The target is a YlxR family protein from Aeromicrobium, possibly a single domain of it: MAVLRTCIGCRSRADKTTLVRLVATGGPSAWVVTPDERGSLPGRGAHLHPDPRCLEQARRRRAFGRALRVEGPLDTGPLDALAETWNSPE

The starting design is a 93-residue minibinder: QSLSRIERRLRRIASRYMSSVVNNFRRRRGSPDARRYFYRDIRNFEETLQILFRLYFRRRGIEMSPEMRRLINRALRKEARELRRRLLRIYSQ

Predicted structure:
Amino acid sequence: MAVLRTCIGCRSRADKTTLVRLVATGGPSAWVVTPDERGSLPGRGAHLHPDPRCLEQARRRRAFGRALRVEGPLDTGPLDALAETWNSPE
Amino acid sequence: QSLSRIERRLRRIASRYMSSVVNNFRRRRGSPDARRYFYRDIRNFEETLQILFRLYFRRRGIEMSPEMRRLINRALRKEARELRRRLLRIYSQ
């Protein structure tokens, strides 16, 4: 049985296992968008395809703050680094 | 597959994230909270970078052998020392 979630980039529904769960860590004035590999980190989660196009779409829409329910500065730099793991050929 | 290729990839992953942390810290340099940001940013970097390294291994199918765990830990310590050095330079300006 598939559990579906919406990608905050392309807004398509997909099997949760094919998406990266993201949470906000840190705290007010310095939130960090952090991938949650094990699904164990507390807080509101958002889901994203491991695809640079979805990352870019979510950025353009400023979707991370709204989806994660945080206000103030939000560092999405970990997602740029995460993207290095998606498309680099071995 | 080679250890040197894996090490280069880990450095690249770290570099991409470190750039963001350094730039954000520089923008907050004059804040009365800059000292608190210094310690928090380093801690957040270490925790998040570990997650990113493990995700790289998982996505590439690289087995988490004792050797690979040591490589990751060494890379984490090295990158954390570099971040601390950069932030300290900014903080002391």

The site spans a target strand segment (V32 to P35), a helix (P78 to W86) and nearby loops. The binder's second helix lies across the largely nonpolar surface formed by target V32, P35, P78 and L82, while its first helix meets the acidic D75 and E84.

Every structure here is computed, and every verdict on binding comes from a prediction of the interface, not a measurement. Each variant is compared with the template, the best design up to that point.

## Position 56

Changing Y to F at position 56 leaves the prediction about level. Both rings rest against target T85, so the hydroxyl appears dispensable. The starting design remains the template.

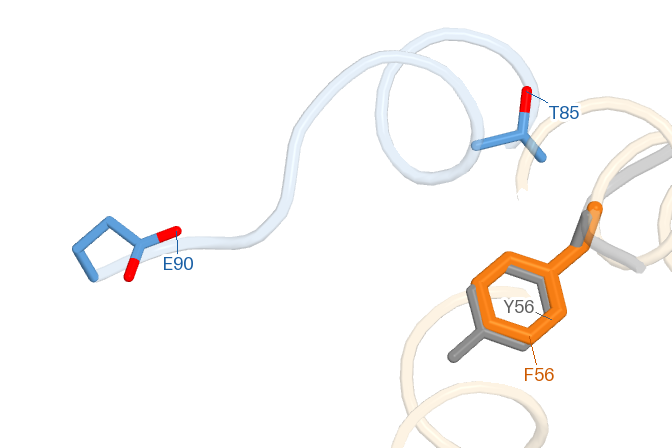
Y to F at position 56 near target T85 and E90, with the old side chain gray, the new one orange and target residues blue. Here and below, any dashes link polar atoms that lie close in one sampled model; some don't hold up in repeat predictions, and the text doesn't count them.

## Position 44

With N to Q at position 44, the modelled interface improves. This second-helix residue keeps its contact with target V32 and adds a hydrogen bond to T25, plausibly because an extra methylene lets the amide reach it. Binder R60 also gains a hydrogen bond to the backbone of target N87. Q44 enters the template.

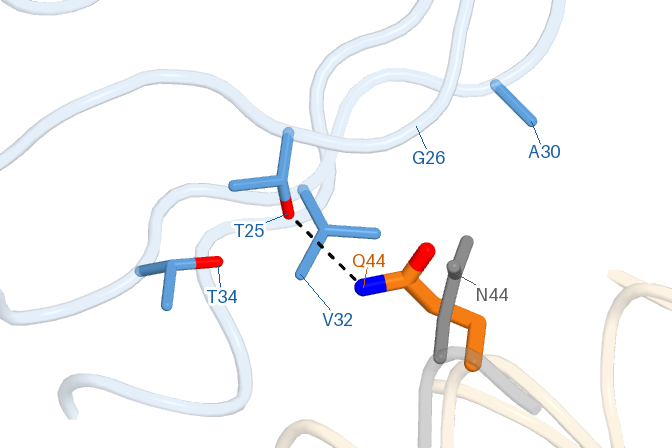
N to Q at position 44, with target T25, G26, A30, V32 and T34.

## Position 48

The variant with T to N at position 48 comes out behind in the prediction. Threonine sits against target P78, whereas asparagine only grazes V32, T34 and P78. A polar amide is probably a poor partner for the proline ring. Despite new contacts from the first helix, the hydrogen bonds just gained by binder Q44 and R60 disappear. T48 stays.

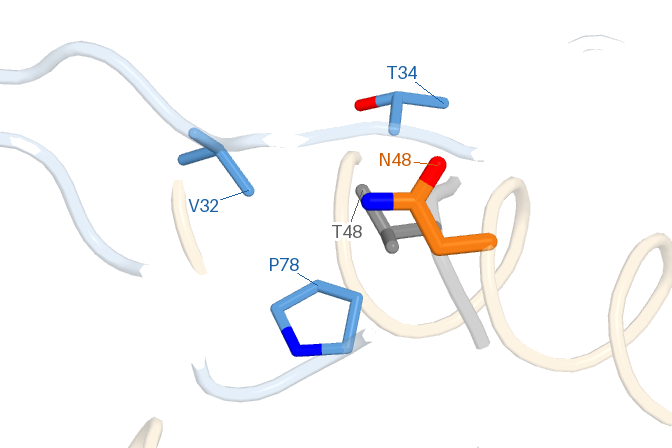
T to N at position 48, with target V32, T34 and P78.

## Positions 12, 40 and 44

Together, R to Q at position 12, R to Q at position 40 and Q to R at position 44 have no clear predicted effect. Position 12 gives up its salt bridge to target E84, and position 40 its faint contact with A30. R44 still touches target V32 but makes no hydrogen bond to T25. New contacts, including binder Y37 with target S29 and binder I51 with target P35, may offset these losses. The template is unchanged.

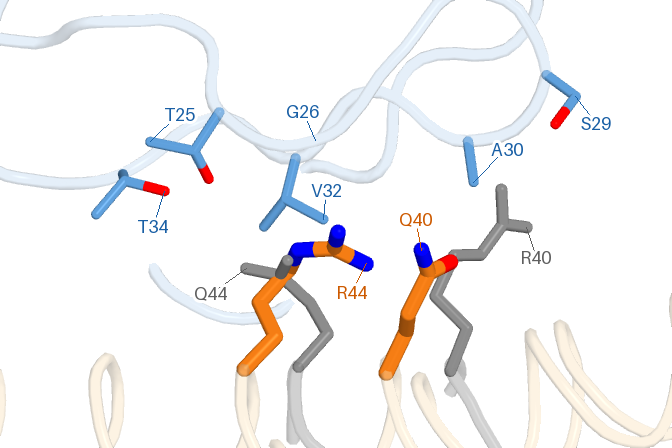
Q to R at position 44 and R to Q at position 40, with target T25, G26, S29, A30, V32 and T34.

## Position 47

For E to F at position 47, the predicted effect is positive. The glutamate has no stable partner on the target, while the phenyl ring lies against T25, and neighbouring binder T48 now touches target T34. The likely benefit is extra buried surface where there was an unpaired charge. F47 is carried forward.

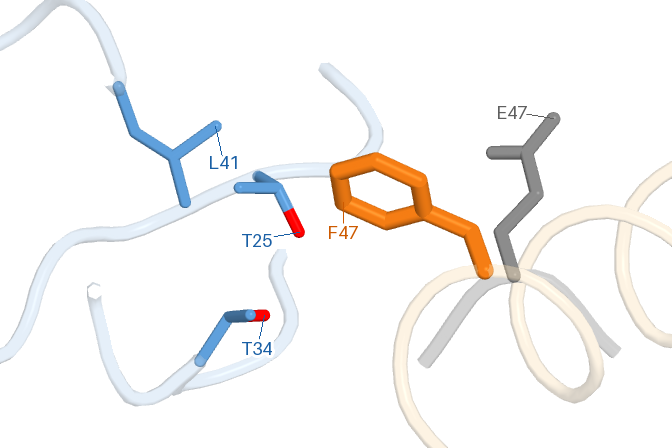
E to F at position 47, with target T25, T34 and L41.

## Positions 16, 21 and 51

A variant combining R to H at position 16, V to G at position 21 and I to L at position 51 ties with the template in the prediction. H16 covers target D80, A81 and E84 as arginine does, trading a salt bridge to D80 for a hydrogen bond to E84. Position 21 stays at the fringe of target D75, and L51 loosens the contact with target P35. Binder I13 picks up target A81 and T85, and binder N24 settles against D75. Gains and losses may cancel, and none of the changes is kept.

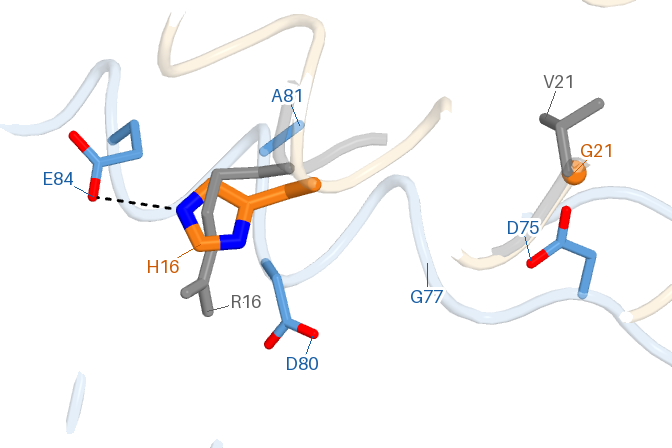
R to H at position 16 and V to G at position 21, with target D75, G77, D80, A81 and E84.

## Position 1

Q to M at position 1 makes no real difference to the modelled interface. Neither residue holds a contact with the target from the binder's N-terminus, and the template stands.

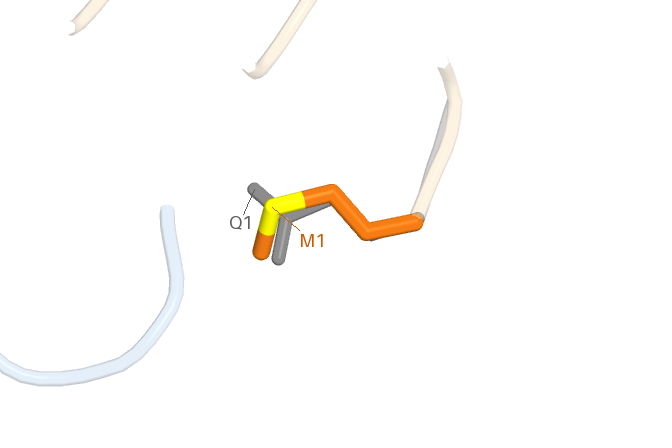
Q to M at position 1, with no target residue close enough to draw.

## Position 9

The prediction holds steady after R to F at position 9. In the first helix, arginine donates a hydrogen bond to the backbone of target E84; phenylalanine instead leans on E84 and T85. Polar and nonpolar contacts seem interchangeable here. R9 is retained.

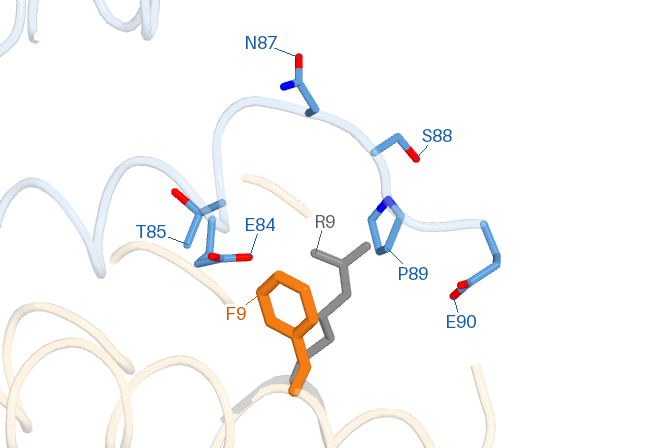
R to F at position 9, with target E84, T85 and N87 to E90.

## Positions 52, 56 and 60

With L to Y at position 52, Y to D at position 56 and R to D at position 60, the modelled interface deteriorates sharply. The binder can no longer be placed reliably, so only the old contacts are informative. L52 nestles among target P35, P78, A81 and L82, Y56 covers T85, and R60 touches P89 and hydrogen-bonds to the N87 backbone. Tyrosine may crowd the leucine's pocket, and two new carboxylates may be unwelcome near the acidic target helix, but the blame cannot be divided. The variant is dropped.

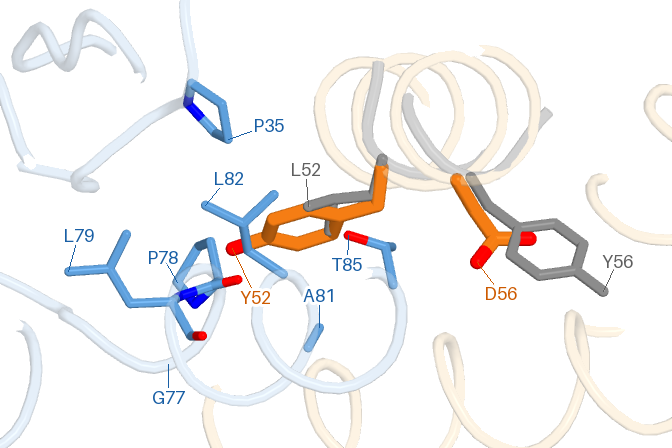
L to Y at position 52 and Y to D at position 56, laid onto the template's pose, with target P35, G77 to L79, A81, L82 and T85.

## Position 48

T to V at position 48 is neutral in the prediction. Valine loses the contact with target T34 but keeps P78. It has nearly the shape of threonine, which suggests that shape matters more here than the hydroxyl. The template keeps T48.

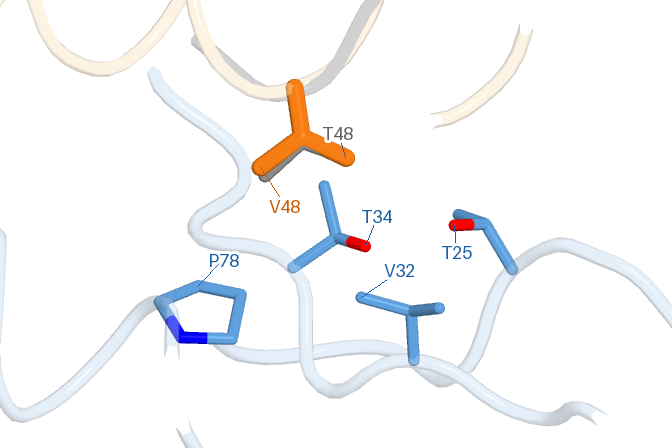
T to V at position 48, with target T25, V32, T34 and P78.

## Position 83

The predicted effect of L to Y at position 83 is strongly negative. Neither side chain engages the target from the binder's third helix. Binder T48 loses target T34, and L52 loses A81, but such small shifts do not explain the drop. The larger ring might disturb packing between the binder's own helices. L83 stays.

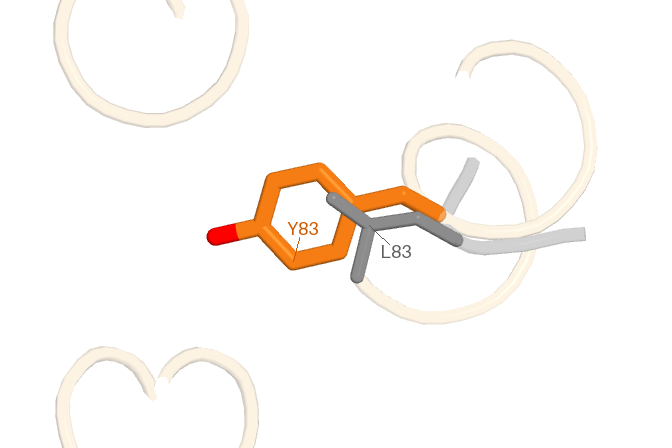
L to Y at position 83, with no target residue near enough to appear.

## Positions 5, 21 and 23

Combining R to E at position 5, V to A at position 21 and N to E at position 23 puts the variant ahead in the prediction. E5 and E23 have no lasting target contact, and A21 only brushes target D75. Binder I13 gains target A81 and T85, and binder N24 packs against D75, suggesting a more closely seated first helix. Those same contacts appear in the neutral variant containing G21, however, so the cause is uncertain and no single change can be credited. All three join the template.

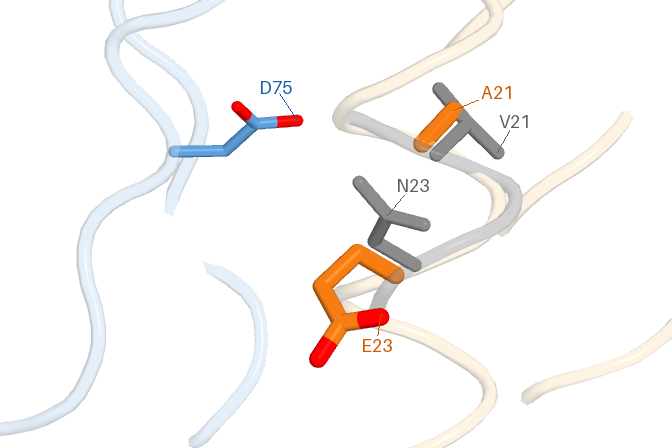
V to A at position 21 and N to E at position 23, with target D75.

## Position 16

R to Y at position 16 neither helps nor hurts the modelled interface. Tyrosine covers the same target residues, D80, A81 and E84, without arginine's salt bridge to E84. Covering this patch apparently does not require a charge. R16 remains.

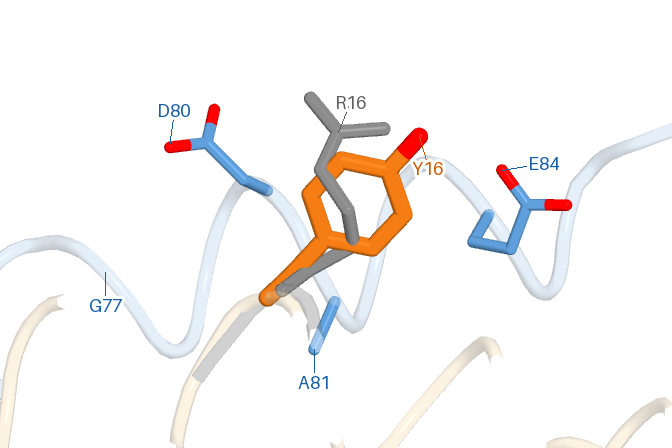
R to Y at position 16, with target G77, D80, A81 and E84.

## Position 60

After R to H at position 60, the variant runs even with the template in the prediction. Histidine preserves the hydrogen bonds to the backbone of target T85 and N87, still touches P89 and adds S88. Hydrogen bonding may count for more than side-chain length here. The change is not adopted.

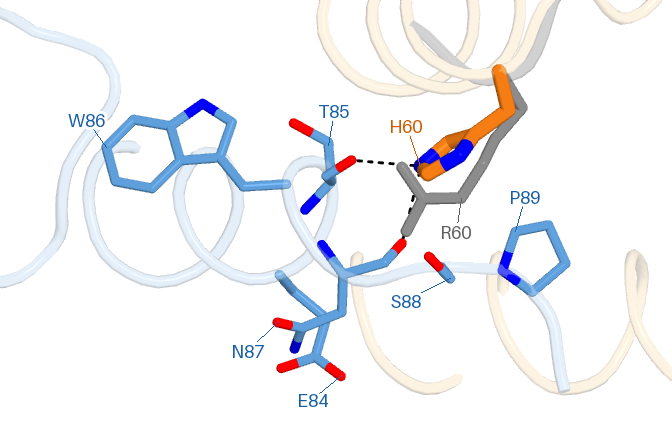
R to H at position 60, with target E84 to P89.

## Position 48

The modelled interface deteriorates with T to S at position 48. In this template, threonine hydrogen-bonds to target T34 and packs against T34 and P78. Serine keeps the bond but loses the packing. Taken with the valine and asparagine variants, this points to the branched shape and its methyl group as the useful features. T48 is kept.

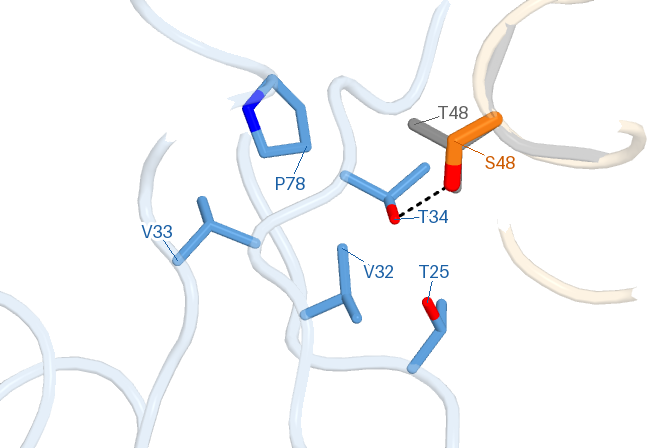
T to S at position 48, with target T25, V32, V33, T34 and P78.

## Position 24

N to S at position 24 leaves the predicted outcome much the same. The shorter side chain loses the hydrogen bond to target D75 and scarcely reaches it. That bond, at the edge of the site, seems to contribute little. The template keeps N24.

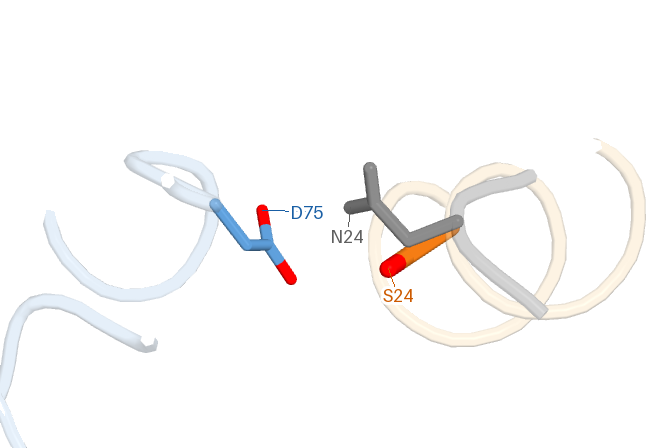
N to S at position 24, with target D75.

## Position 1

On the current template, Q to M at position 1 again has no appreciable predicted effect. Glutamine just skims target P89 and methionine finds no steady partner. Binder R60 also loses P89, at no evident cost. Q1 stays.

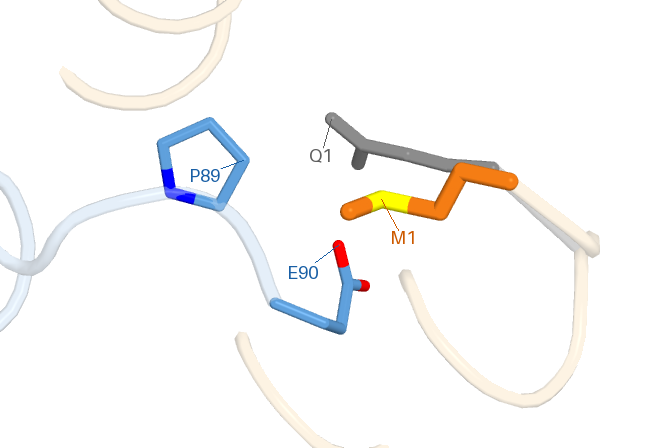
Q to M at position 1, with target P89 and E90.

## The resulting design

The best design carries E5, A21, E23, Q44 and F47. Its interface is predicted with confidence and comes out far ahead of the start. In this model, binder F47 rests on target L41 rather than T25.

Its sequence is: QSLSEIERRLRRIASRYMSSAVENFRRRRGSPDARRYFYRDIRQFEFTLQILFRLYFRRRGIEMSPEMRRLINRALRKEARELRRRLLRIYSQ

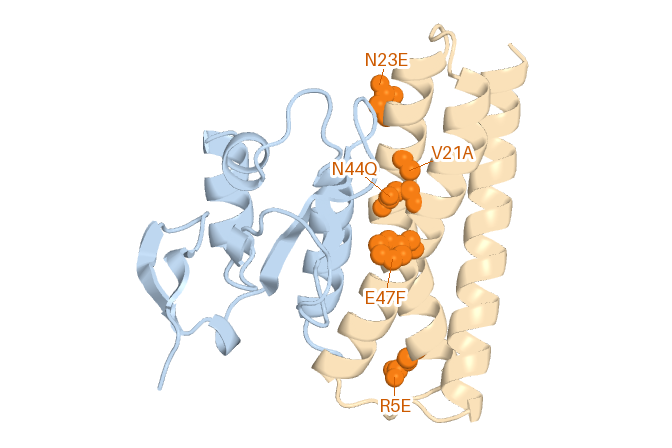
The whole final complex, with the target pale blue, the binder pale orange and side chains that differ from the start as orange spheres.

## What the target asks of a binder

The predictions favor a second helix that fits closely over the target's nonpolar surface. At binder position 48 they favor a small β-branched residue, threonine or valine, against target P78. They also favor glutamine over asparagine at 44, within reach of target T25, and phenylalanine over glutamate at 47, near target T25 and L41. Binder I51, L52 and L55 complete this face around target P35, though their individual contributions are untested.

Toward the end of the target helix, either tyrosine or phenylalanine at binder position 56 suits T85, and either arginine or histidine at 60 can hydrogen-bond to the backbone. The first helix appears more forgiving: aromatic rings can replace arginine at 9 or 16, and the hydrogen bond from 24 is expendable. E5, A21 and E23 are favored as a set.

The predictions argue against serine or asparagine at 48, against the combination of Y52, D56 and D60, and against tyrosine at 83, even though that position makes no steady contact with the target.